The target was the nucleoid-associated protein BN3662_00519 from Eubacteriales, or possibly one domain of it: MNIAQLMKQANQMQKKLNKVQNAFNEKVFDFVSDDGNIQGQMKGNMEIVKLAIDEALLTAENKTKLEDLLVETLNQKRGEIAKQKEEEIGSIAGNVSMPNLF

The starting binder was an antibody Fv: VH: QVQLVESGGGLVKPGGSLRLSCAASGFTFSHTWMNWVRQAPGKGLEWVGRIKDKKNSYTTDHAAPVKGRFAISRDDSENTLYLQMNSLKTEDTAVYYCTTAKRNLFNDNIWWGGVWGQGTMVTVSS VL: DIQMTQSPSSLSASVGDRVTITCRAGQSIDINLNWYQQKPGKAPKLLIYAADRLKSGVPSRFSGSGSGTDFTLTISSLQREDFATYYCQQGYSLYSFGGGTKVEIK

The two are predicted to dock like this:
């Protein structure tokens, strides 16, 4: 395989990776807090597209609890999505064999 | 920390009555639907009944085997759920758990995402 | 009540095995199906809600699938702490539980 053929295969790999990454960014993931009172959806690009808070948390006494649960719930889901994105991209790279040209 | 603690279990003769309590803490009990679930020794889980919140008029539903004999109530000021059991039978012998009921906040479907107590044992025996 | 049929009633497995438990609803319950783990002398613990959604803090080796009437709980690589009884439960119309599946050490 000459250098021109290697560059063509590298470009095809890059296009495949971009397509997979773009598709992942549009995936929708549900999240829920440990107590179930905060629920929502986050996309693979980390956009929050839905959020609901049970009225059980909407009191002055629960202000700190609500704030803590929001931070915990959103950050946990963000970390899970980031890990899954890394695994999905790694799966594509691991499933594609590049011939050794040299 | 969300916690549920059942109490009031014990030994009772057939035909007798018993009242179970479930003390709740760590969440807004008054806005939470509650369940009773039981488990006979060595057997599976069996739903007993449910009580909704004040917004839903404290509506109750019961499983067929206990309908008419058991009554579920709650005291939101004391964060306490109750199960009044009347006309007890030997087949009512079980560990009784209280649990929270969680709703899907985006639609009308209901799922259990709830907290469970450790249970209280009720033995109905001559 | 919607009847829930769970199978098998028991199984024996070794650490590292892939375990599959099934649950069938007597009518369509959409995705309103939950999975619980119960160890002897303990209260049940929620693992999966809405058929396939893993509760926070539950290991990723647990997964759920299905909709309508047929549902599956899978443990991809069984661990020593996973020997327990598992129950499915529908929340579509009132509540009902499957009969349970006891997972025992081989």
């Amino acid at each position: 395989m000459n250098i021109a053929q290697l560059m063509k295969q590298a470009n095809q790999m890059q296009k495949k990776l971009n397509k997979v990454q773009n598709a992942f960014n549009e995936k929708v993931f549900d999240f829920v807090s440990d107590d179930g009172n905060i629920q929502g959806q986050m996309k693979g690009n980390m956009e929050i597209v839905k959020l609901a808070i049970d009225e059980a948390l909407l009191t002055a006494e629960n202000k700190t609890k609500l704030e803590d649960l929001l931070v915990e719930t959103l950050n946990q889901k963000r970390g899970e999505i980031a890990k899954q994105k890394e695994e999905e991209i790694g799966s594509i790279a691991g499933n594609v064999s590049m011939p050794n040209l040299f | 920390q969300v916690q549920l603690v059942e109490s009031g279990g014990g030994l009772v003769k057939p035909g007798g009555s018993l009242r179970l309590s479930c003390a709740a803490s760590g969440f807004t009990f008054s806005h939470t639907w509650m369940n009773w679930v039981r488990q006979a020794p060595g057997k599976g889980l069996e739903w007993v009944g449910r009580i909704k919140d004040k917004k839903n008029s404290y509506t109750t539903d019961h499983a067929a085997p206990v309908k008419g004999r058991f009554a579920i109530s709650r005291d939101d000021s004391e964060n306490t759920l109750y199960l009044q059991m009347n006309s007890l039978k030997t087949e009512d012998t079980a560990v009784y758990y209280c649990t929270t009921a969680k709703r899907n906040l985006f639609n009308d479907n209901i799922w259990w995402g709830g907290v469970w107590g450790q249970g209280t044992m009720v033995t109905v025996s001559s | 009540d919607i009847q829930m049929t769970q199978s098998p009633s028991s199984l024996s497995a070794s650490v590292g095995d892939r375990v599959t438990i099934t649950c069938r609803a007597g009518q369509s319950i959409d995705i309103n199906l939950n999975w619980y783990q119960q160890k002897p002398g303990k209260a049940p613990k929620l693992l999966i809600y809405a058929a396939d959604r893993l509760k926070s803090g539950v290991p990723s080796r647990f997964s759920g699938s299905g909709s309508g009437t047929d549902f599956t709980l899978t443990i991809s690589s069984l661990q020593r702490e996973d020997f327990a009884t598992y129950y499915c439960q529908q929340g579509y119309s009132l509540y009902s539980f499957g009969g349970g599946t006891k997972v025992e050490i081989k």

Residues are numbered sequentially along each chain. H: and L: mark the antibody's heavy and light chains, and unprefixed residues belong to the target. The site centered on the target's strands around Gln39 and Ala52 and the acidic loop from Ser33 to Asn37. CDR-H3 lay against this surface, CDR-H1 and CDR-H2 reached toward Glu55 and Ala56, and the light chain met Asp30 and Val32. All structures and effects described here came from comparing computer predictions, and none was measured.

The first variant carried L:Arg53His, in CDR-L2, where the arginine had packed against Asp30 and formed a salt bridge with it. When this mutation was introduced, the complex was predicted to be tighter, and the variant became the working design. The histidine only grazed Asp30, and a salt bridge between H:Arg103 and Asp54 also disappeared, so the contacts did not explain the gain.

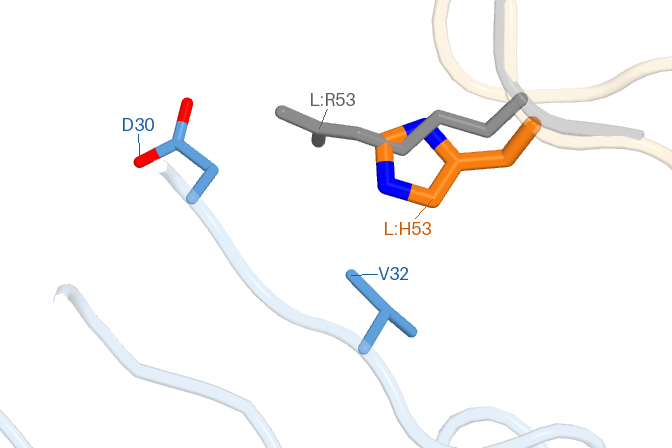
L:Arg53His near Asp30 and Val32, with the old binder overlaid on the new pose, the old side chain gray, the new one orange and target residues blue. Throughout, dashed lines are the polar contacts of just the one model drawn; a bond that most other predictions lack is treated as absent in the text.

Next came H:Arg103Ile with H:Leu105Ile, both in CDR-H3. Each original residue made a backbone hydrogen bond to Gln39, and the leucine also packed against Gln39, Ala52, Ile53 and Asp54. Our calculations indicated that the pair strongly disfavored complex formation. No reliable binding arrangement emerged. Isoleucine branches close to the backbone and may have crowded those hydrogen bonds, though either mutation could have been responsible.

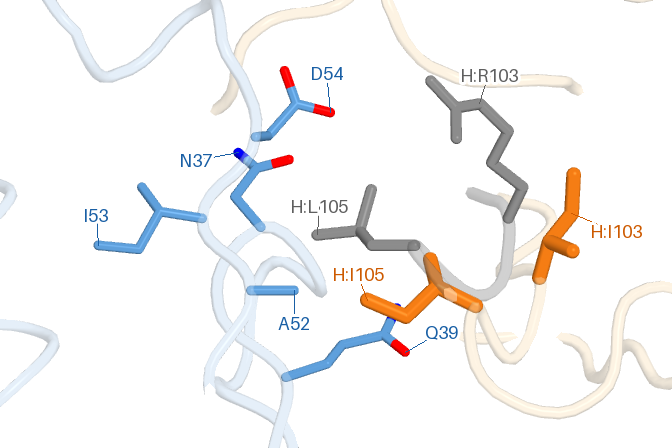
H:Arg103Ile and H:Leu105Ile beside Asn37, Gln39, Ala52, Ile53 and Asp54.

Another variant combined H:Lys102Arg with L:His53Tyr. The lysine rested on Gly36, hydrogen-bonded to Asn37 and formed a salt bridge with Asp54, while the histidine brushed Asp30. Predicted affinity fell far below that of the working design, and the model could not place the antibody with confidence. Arginine kept the charge, but its broader tip may have fitted the loop poorly. The larger tyrosine ring was an equally possible cause.

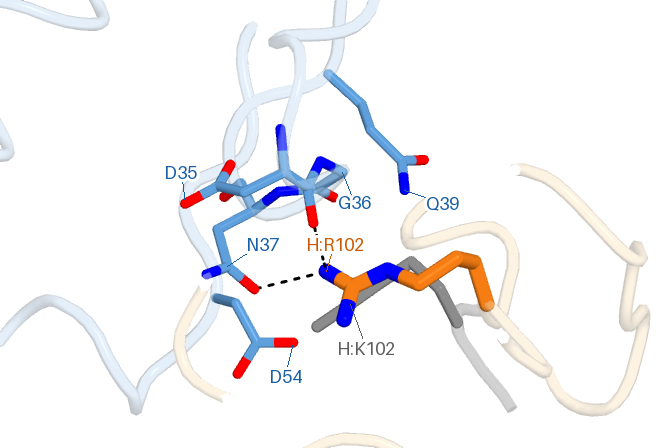
H:Lys102Arg with Asp35, Gly36, Asn37, Gln39 and Asp54.

H:Asn104Asp and L:His53Asp replaced residues that lightly touched Gln39 and Asp30, respectively. With both introduced, the modelled complex was much weaker and its geometry uncertain. Adding negative charge near an already acidic surface plausibly caused repulsion, although the two mutations were not separated.

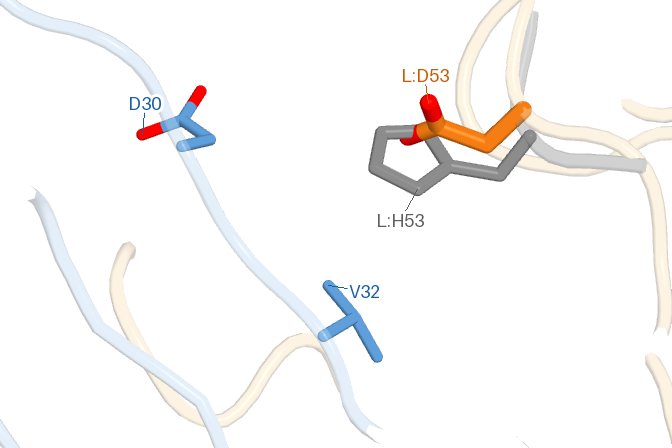
L:His53Asp near Asp30 and Val32, with the variant overlaid on the earlier design's pose.

H:Arg103Lys changed a residue whose contact in the working design was its backbone hydrogen bond to Gln39. The calculations indicated that this mutation disfavored binding, and they gave no dependable pose. Lysine preserves both the backbone and the charge, so that contact offered no explanation. Arginine's flat, hydrogen-bonding guanidinium group may have helped to organize the loop.

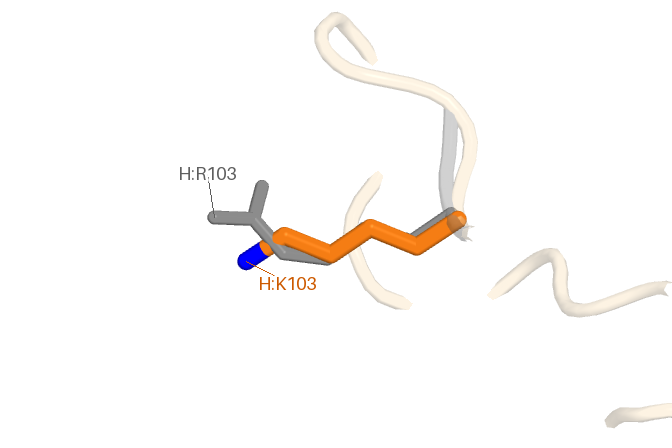
H:Arg103Lys, with no target residue close enough to be drawn.

The variant H:Leu105Glu altered the leucine lying across Gln39, Ala52, Ile53 and Asp54. Computed affinity decreased relative to the working design, with no trustworthy placement on the target. A carboxylate here would probably have had to shed water against a partly nonpolar patch while sitting next to the negative Asp54.

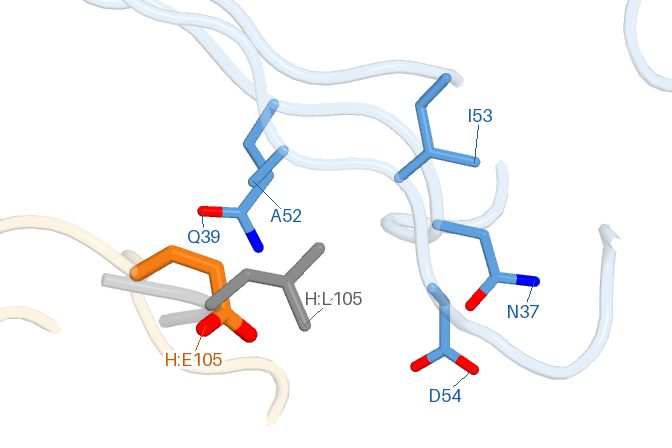
H:Leu105Glu among Asn37, Gln39, Ala52, Ile53 and Asp54.

H:Leu105Phe put an aromatic ring in place of the same leucine on the same patch. When it was introduced, the complex was predicted to be weaker, and the pose was again unresolved. Hydrophobicity alone therefore seemed insufficient. Taken with the earlier mutations here, the result suggested that leucine's size and shape suited this surface.

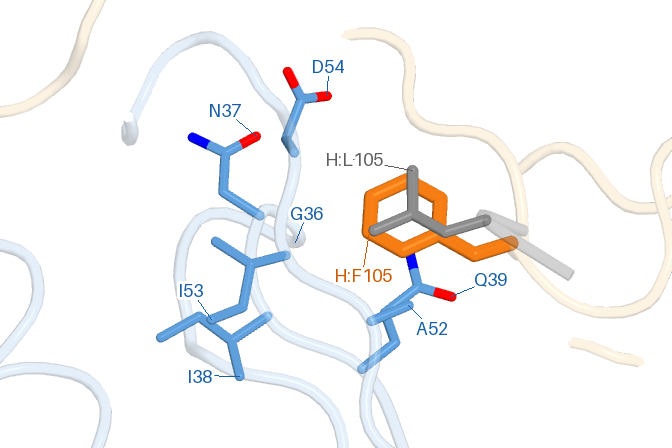
H:Leu105Phe beside Gly36 through Gln39 and Ala52 through Asp54.

H:Asn104Gly was then paired with L:Ser56Asp. The asparagine had skimmed Gln39, and the serine, in CDR-L2, had packed against Asp34. Our calculations indicated that the pair favored complex formation, and both mutations entered the working design.

The glycine still only skimmed Gln39 and the aspartate made no lasting contact, but the antibody shifted on the target. H:Leu105 gained packing against Asn37, H:Phe106 exchanged Leu51 for Gln41, and L:Asp30 hydrogen-bonded to the backbone of the target's Asp30. L:Tyr49 left Val32, and both it and L:His53 now engaged Asp34. Glycine's flexibility may have let CDR-H3 settle differently, but this variant could not assign credit to either mutation.

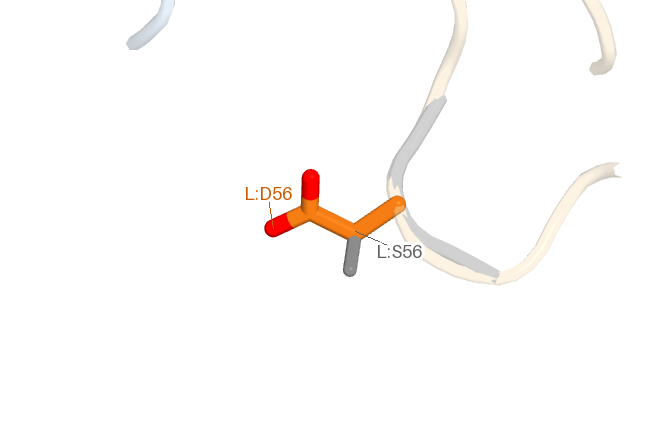
L:Ser56Asp, with the old binder overlaid on the new pose and no target residue near enough to be drawn.

The following variant restored two starting residues through H:Gly104Asn and L:His53Arg. The glycine lay at the edge of Gln39, while the histidine packed against Asp34 and hydrogen-bonded to it. Predicted affinity dropped sharply, and no convincing pose remained. The shifted arrangement may have depended on the glycine, the histidine's contacts or both.

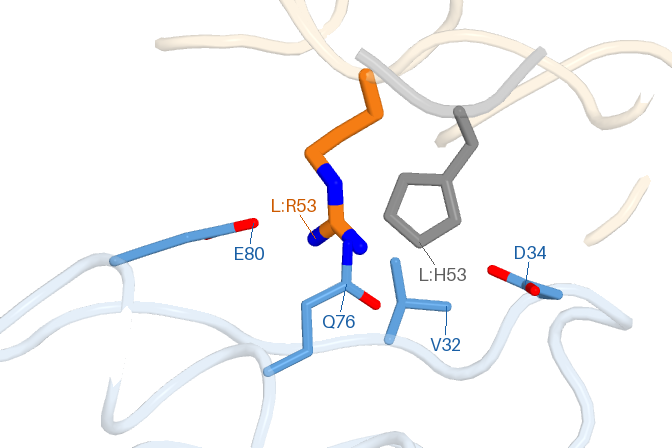
L:His53Arg with Val32, Asp34, Gln76 and Glu80.

L:His53Arg was also combined with H:Asn109Asp, again replacing the histidine on Asp34, along with a CDR-H3 asparagine that just reached Asp30. With these mutations, the complex was computed to be far weaker and could not be positioned reliably. The new aspartate may have repelled Asp30. Losing the histidine's hold on Asp34, a change shared with the previous variant, could also have contributed.

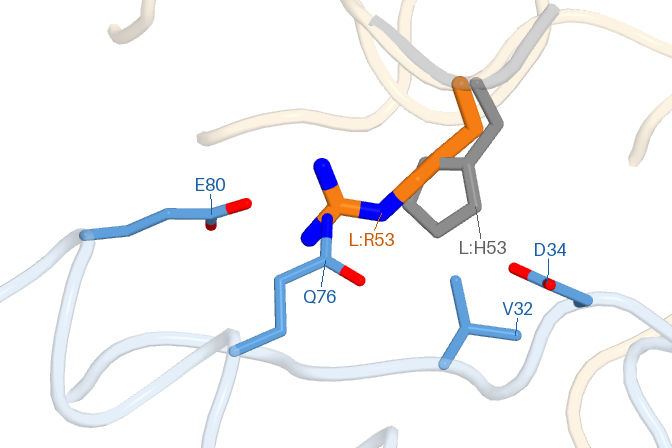
L:His53Arg near Val32, Asp34, Gln76 and Glu80, with the variant overlaid on the earlier design's pose.

L:Asp56Ser reverted a single residue that had no persistent contact with the target. The calculations indicated that it strongly disfavored complex formation, leaving the pose in doubt. This isolated the aspartate as important in the working design, since H:Gly104 did not preserve the gain without it. Direct contacts did not reveal why.

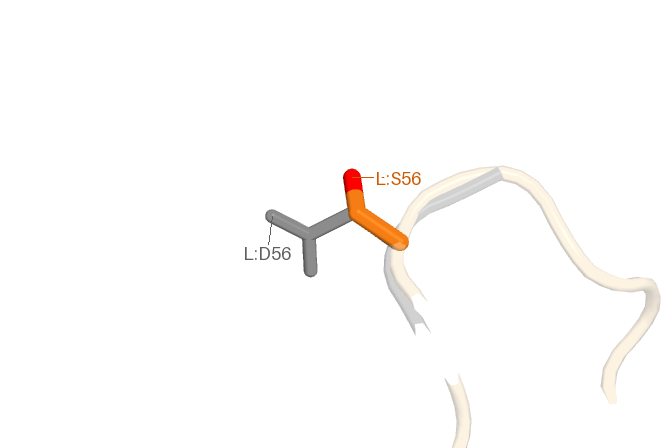
L:Asp56Ser overlaid on the earlier design's pose, with no target residue close enough to be drawn.

The variant L:Asp30Tyr changed a CDR-L1 residue that packed against the target's Phe29 and Asp30 and hydrogen-bonded to the latter's backbone, despite their like charges. Modelled affinity was far lower than that of the working design, and no clear binding mode was found. The short polar side chain's hydrogen bond was probably worth more than relief from the repulsion, or the ring was too bulky.

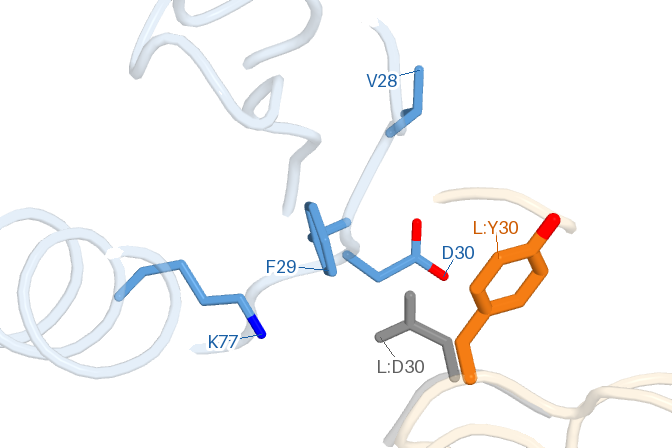
L:Asp30Tyr with the target's Val28, Phe29, Asp30 and Lys77, overlaid on the earlier design's pose.

L:Asp30Leu replaced the same hydrogen-bonding aspartate, together with L:Asp52Glu at a CDR-L2 residue close to the like-charged Glu80. When both were introduced, the predicted complex was much weaker and lacked a credible pose. Leucine's side chain cannot hydrogen-bond, consistent with a need for a small polar residue there. However, the longer glutamate might also have carried its charge nearer to Glu80.

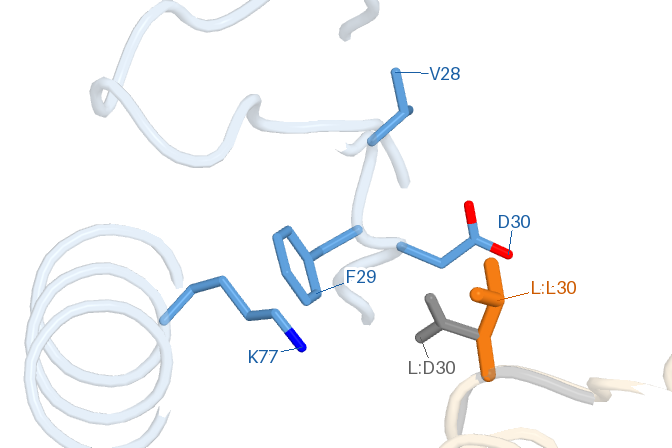
L:Asp30Leu with the target's Val28, Phe29, Asp30 and Lys77, overlaid on the earlier design's pose.

L:Tyr49Lys, a framework mutation, was combined with L:His53Arg. Both original residues packed against Asp34 and hydrogen-bonded to it, the tyrosine binding its backbone. Our calculations indicated that this pair favored complex formation, and it was carried into the working design.

The lysine kept the backbone hydrogen bond and added a salt bridge to Asp34. The arginine packed along Ser33 and Asp34 and hydrogen-bonded to Gln76 and the backbone of Val32. Because L:His53Arg had appeared in two poorly scoring variants, its value seemed to depend on its partners. Lysine may have secured Asp34 while making room for the arginine, but it was never tested alone.

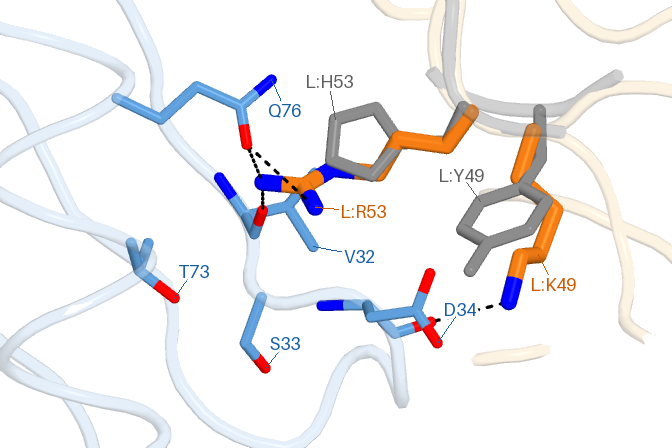
L:Tyr49Lys and L:His53Arg with Val32, Ser33, Asp34, Thr73 and Gln76.

A further variant joined H:Leu105Phe to L:Lys49Arg. The leucine now covered Asn37 through Gln39 and Ala52 through Asp54, keeping its backbone hydrogen bond to Gln39, while the lysine held Asp34. Predicted affinity decreased greatly, and the antibody's placement became uncertain. Phenylalanine had already fared worse on its own and may again have been too bulky, so the arginine's effect remained unknown.

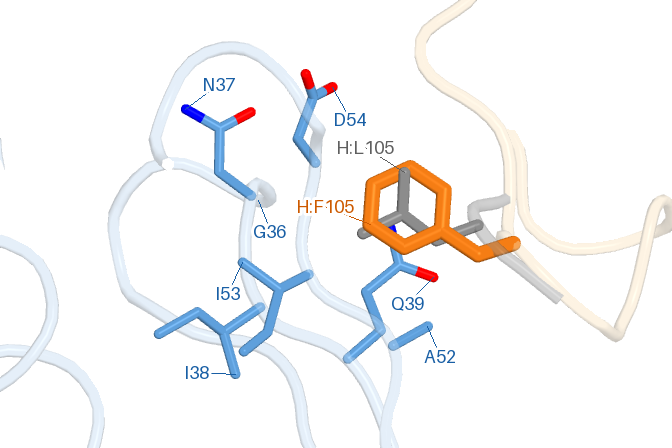
H:Leu105Phe beside Gly36 through Gln39 and Ala52 through Asp54.

The best design overall carried H:Asn104Gly, L:Tyr49Lys and L:Ser56Asp, with L:Arg53 restored. It had a confidently modelled interface and was predicted to bind far better than the starting antibody.

Its sequence was: VH: QVQLVESGGGLVKPGGSLRLSCAASGFTFSHTWMNWVRQAPGKGLEWVGRIKDKKNSYTTDHAAPVKGRFAISRDDSENTLYLQMNSLKTEDTAVYYCTTAKRGLFNDNIWWGGVWGQGTMVTVSS VL: DIQMTQSPSSLSASVGDRVTITCRAGQSIDINLNWYQQKPGKAPKLLIKAADRLKDGVPSRFSGSGSGTDFTLTISSLQREDFATYYCQQGYSLYSFGGGTKVEIK

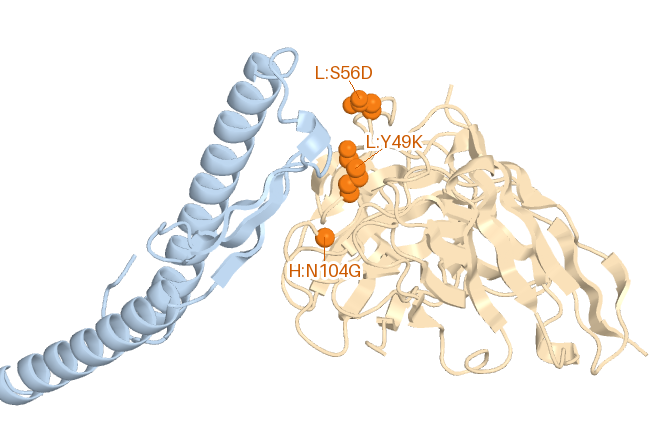
The whole final complex, with the target pale blue, the binder pale orange and side chains that differ from the start shown as orange spheres.

For this target, the predictions favored a CDR-H3 anchored to Gln39 by backbone hydrogen bonds from H:Arg103 and H:Leu105, with the leucine's compact, nonpolar side chain over Ala52 and Ile53. Aromatic residues, never varied, extended the packing: H:Phe106 from Gln39 to Gln41 and over Lys50 and Ala52, and H:Trp111 and H:Trp112 on Val32.

Around that core, they favored positive side chains facing the acidic surface: H:Lys102 at Asp35 through Asn37, H:Arg103 at Asp54, H:Lys55 at Glu55, and L:Lys49 together with L:Arg53 at Asp34. They also favored keeping L:Asp30 and L:Asp56 despite nearby like charges, the latter alongside a flexible H:Gly104.

The predictions argued against a charged or aromatic replacement for H:Leu105, lysine in place of H:Arg103 and bulky residues in place of L:Asp30. Less directly, since those mutations came in pairs, they also discouraged adding further acidic residues opposite the target's Asp30.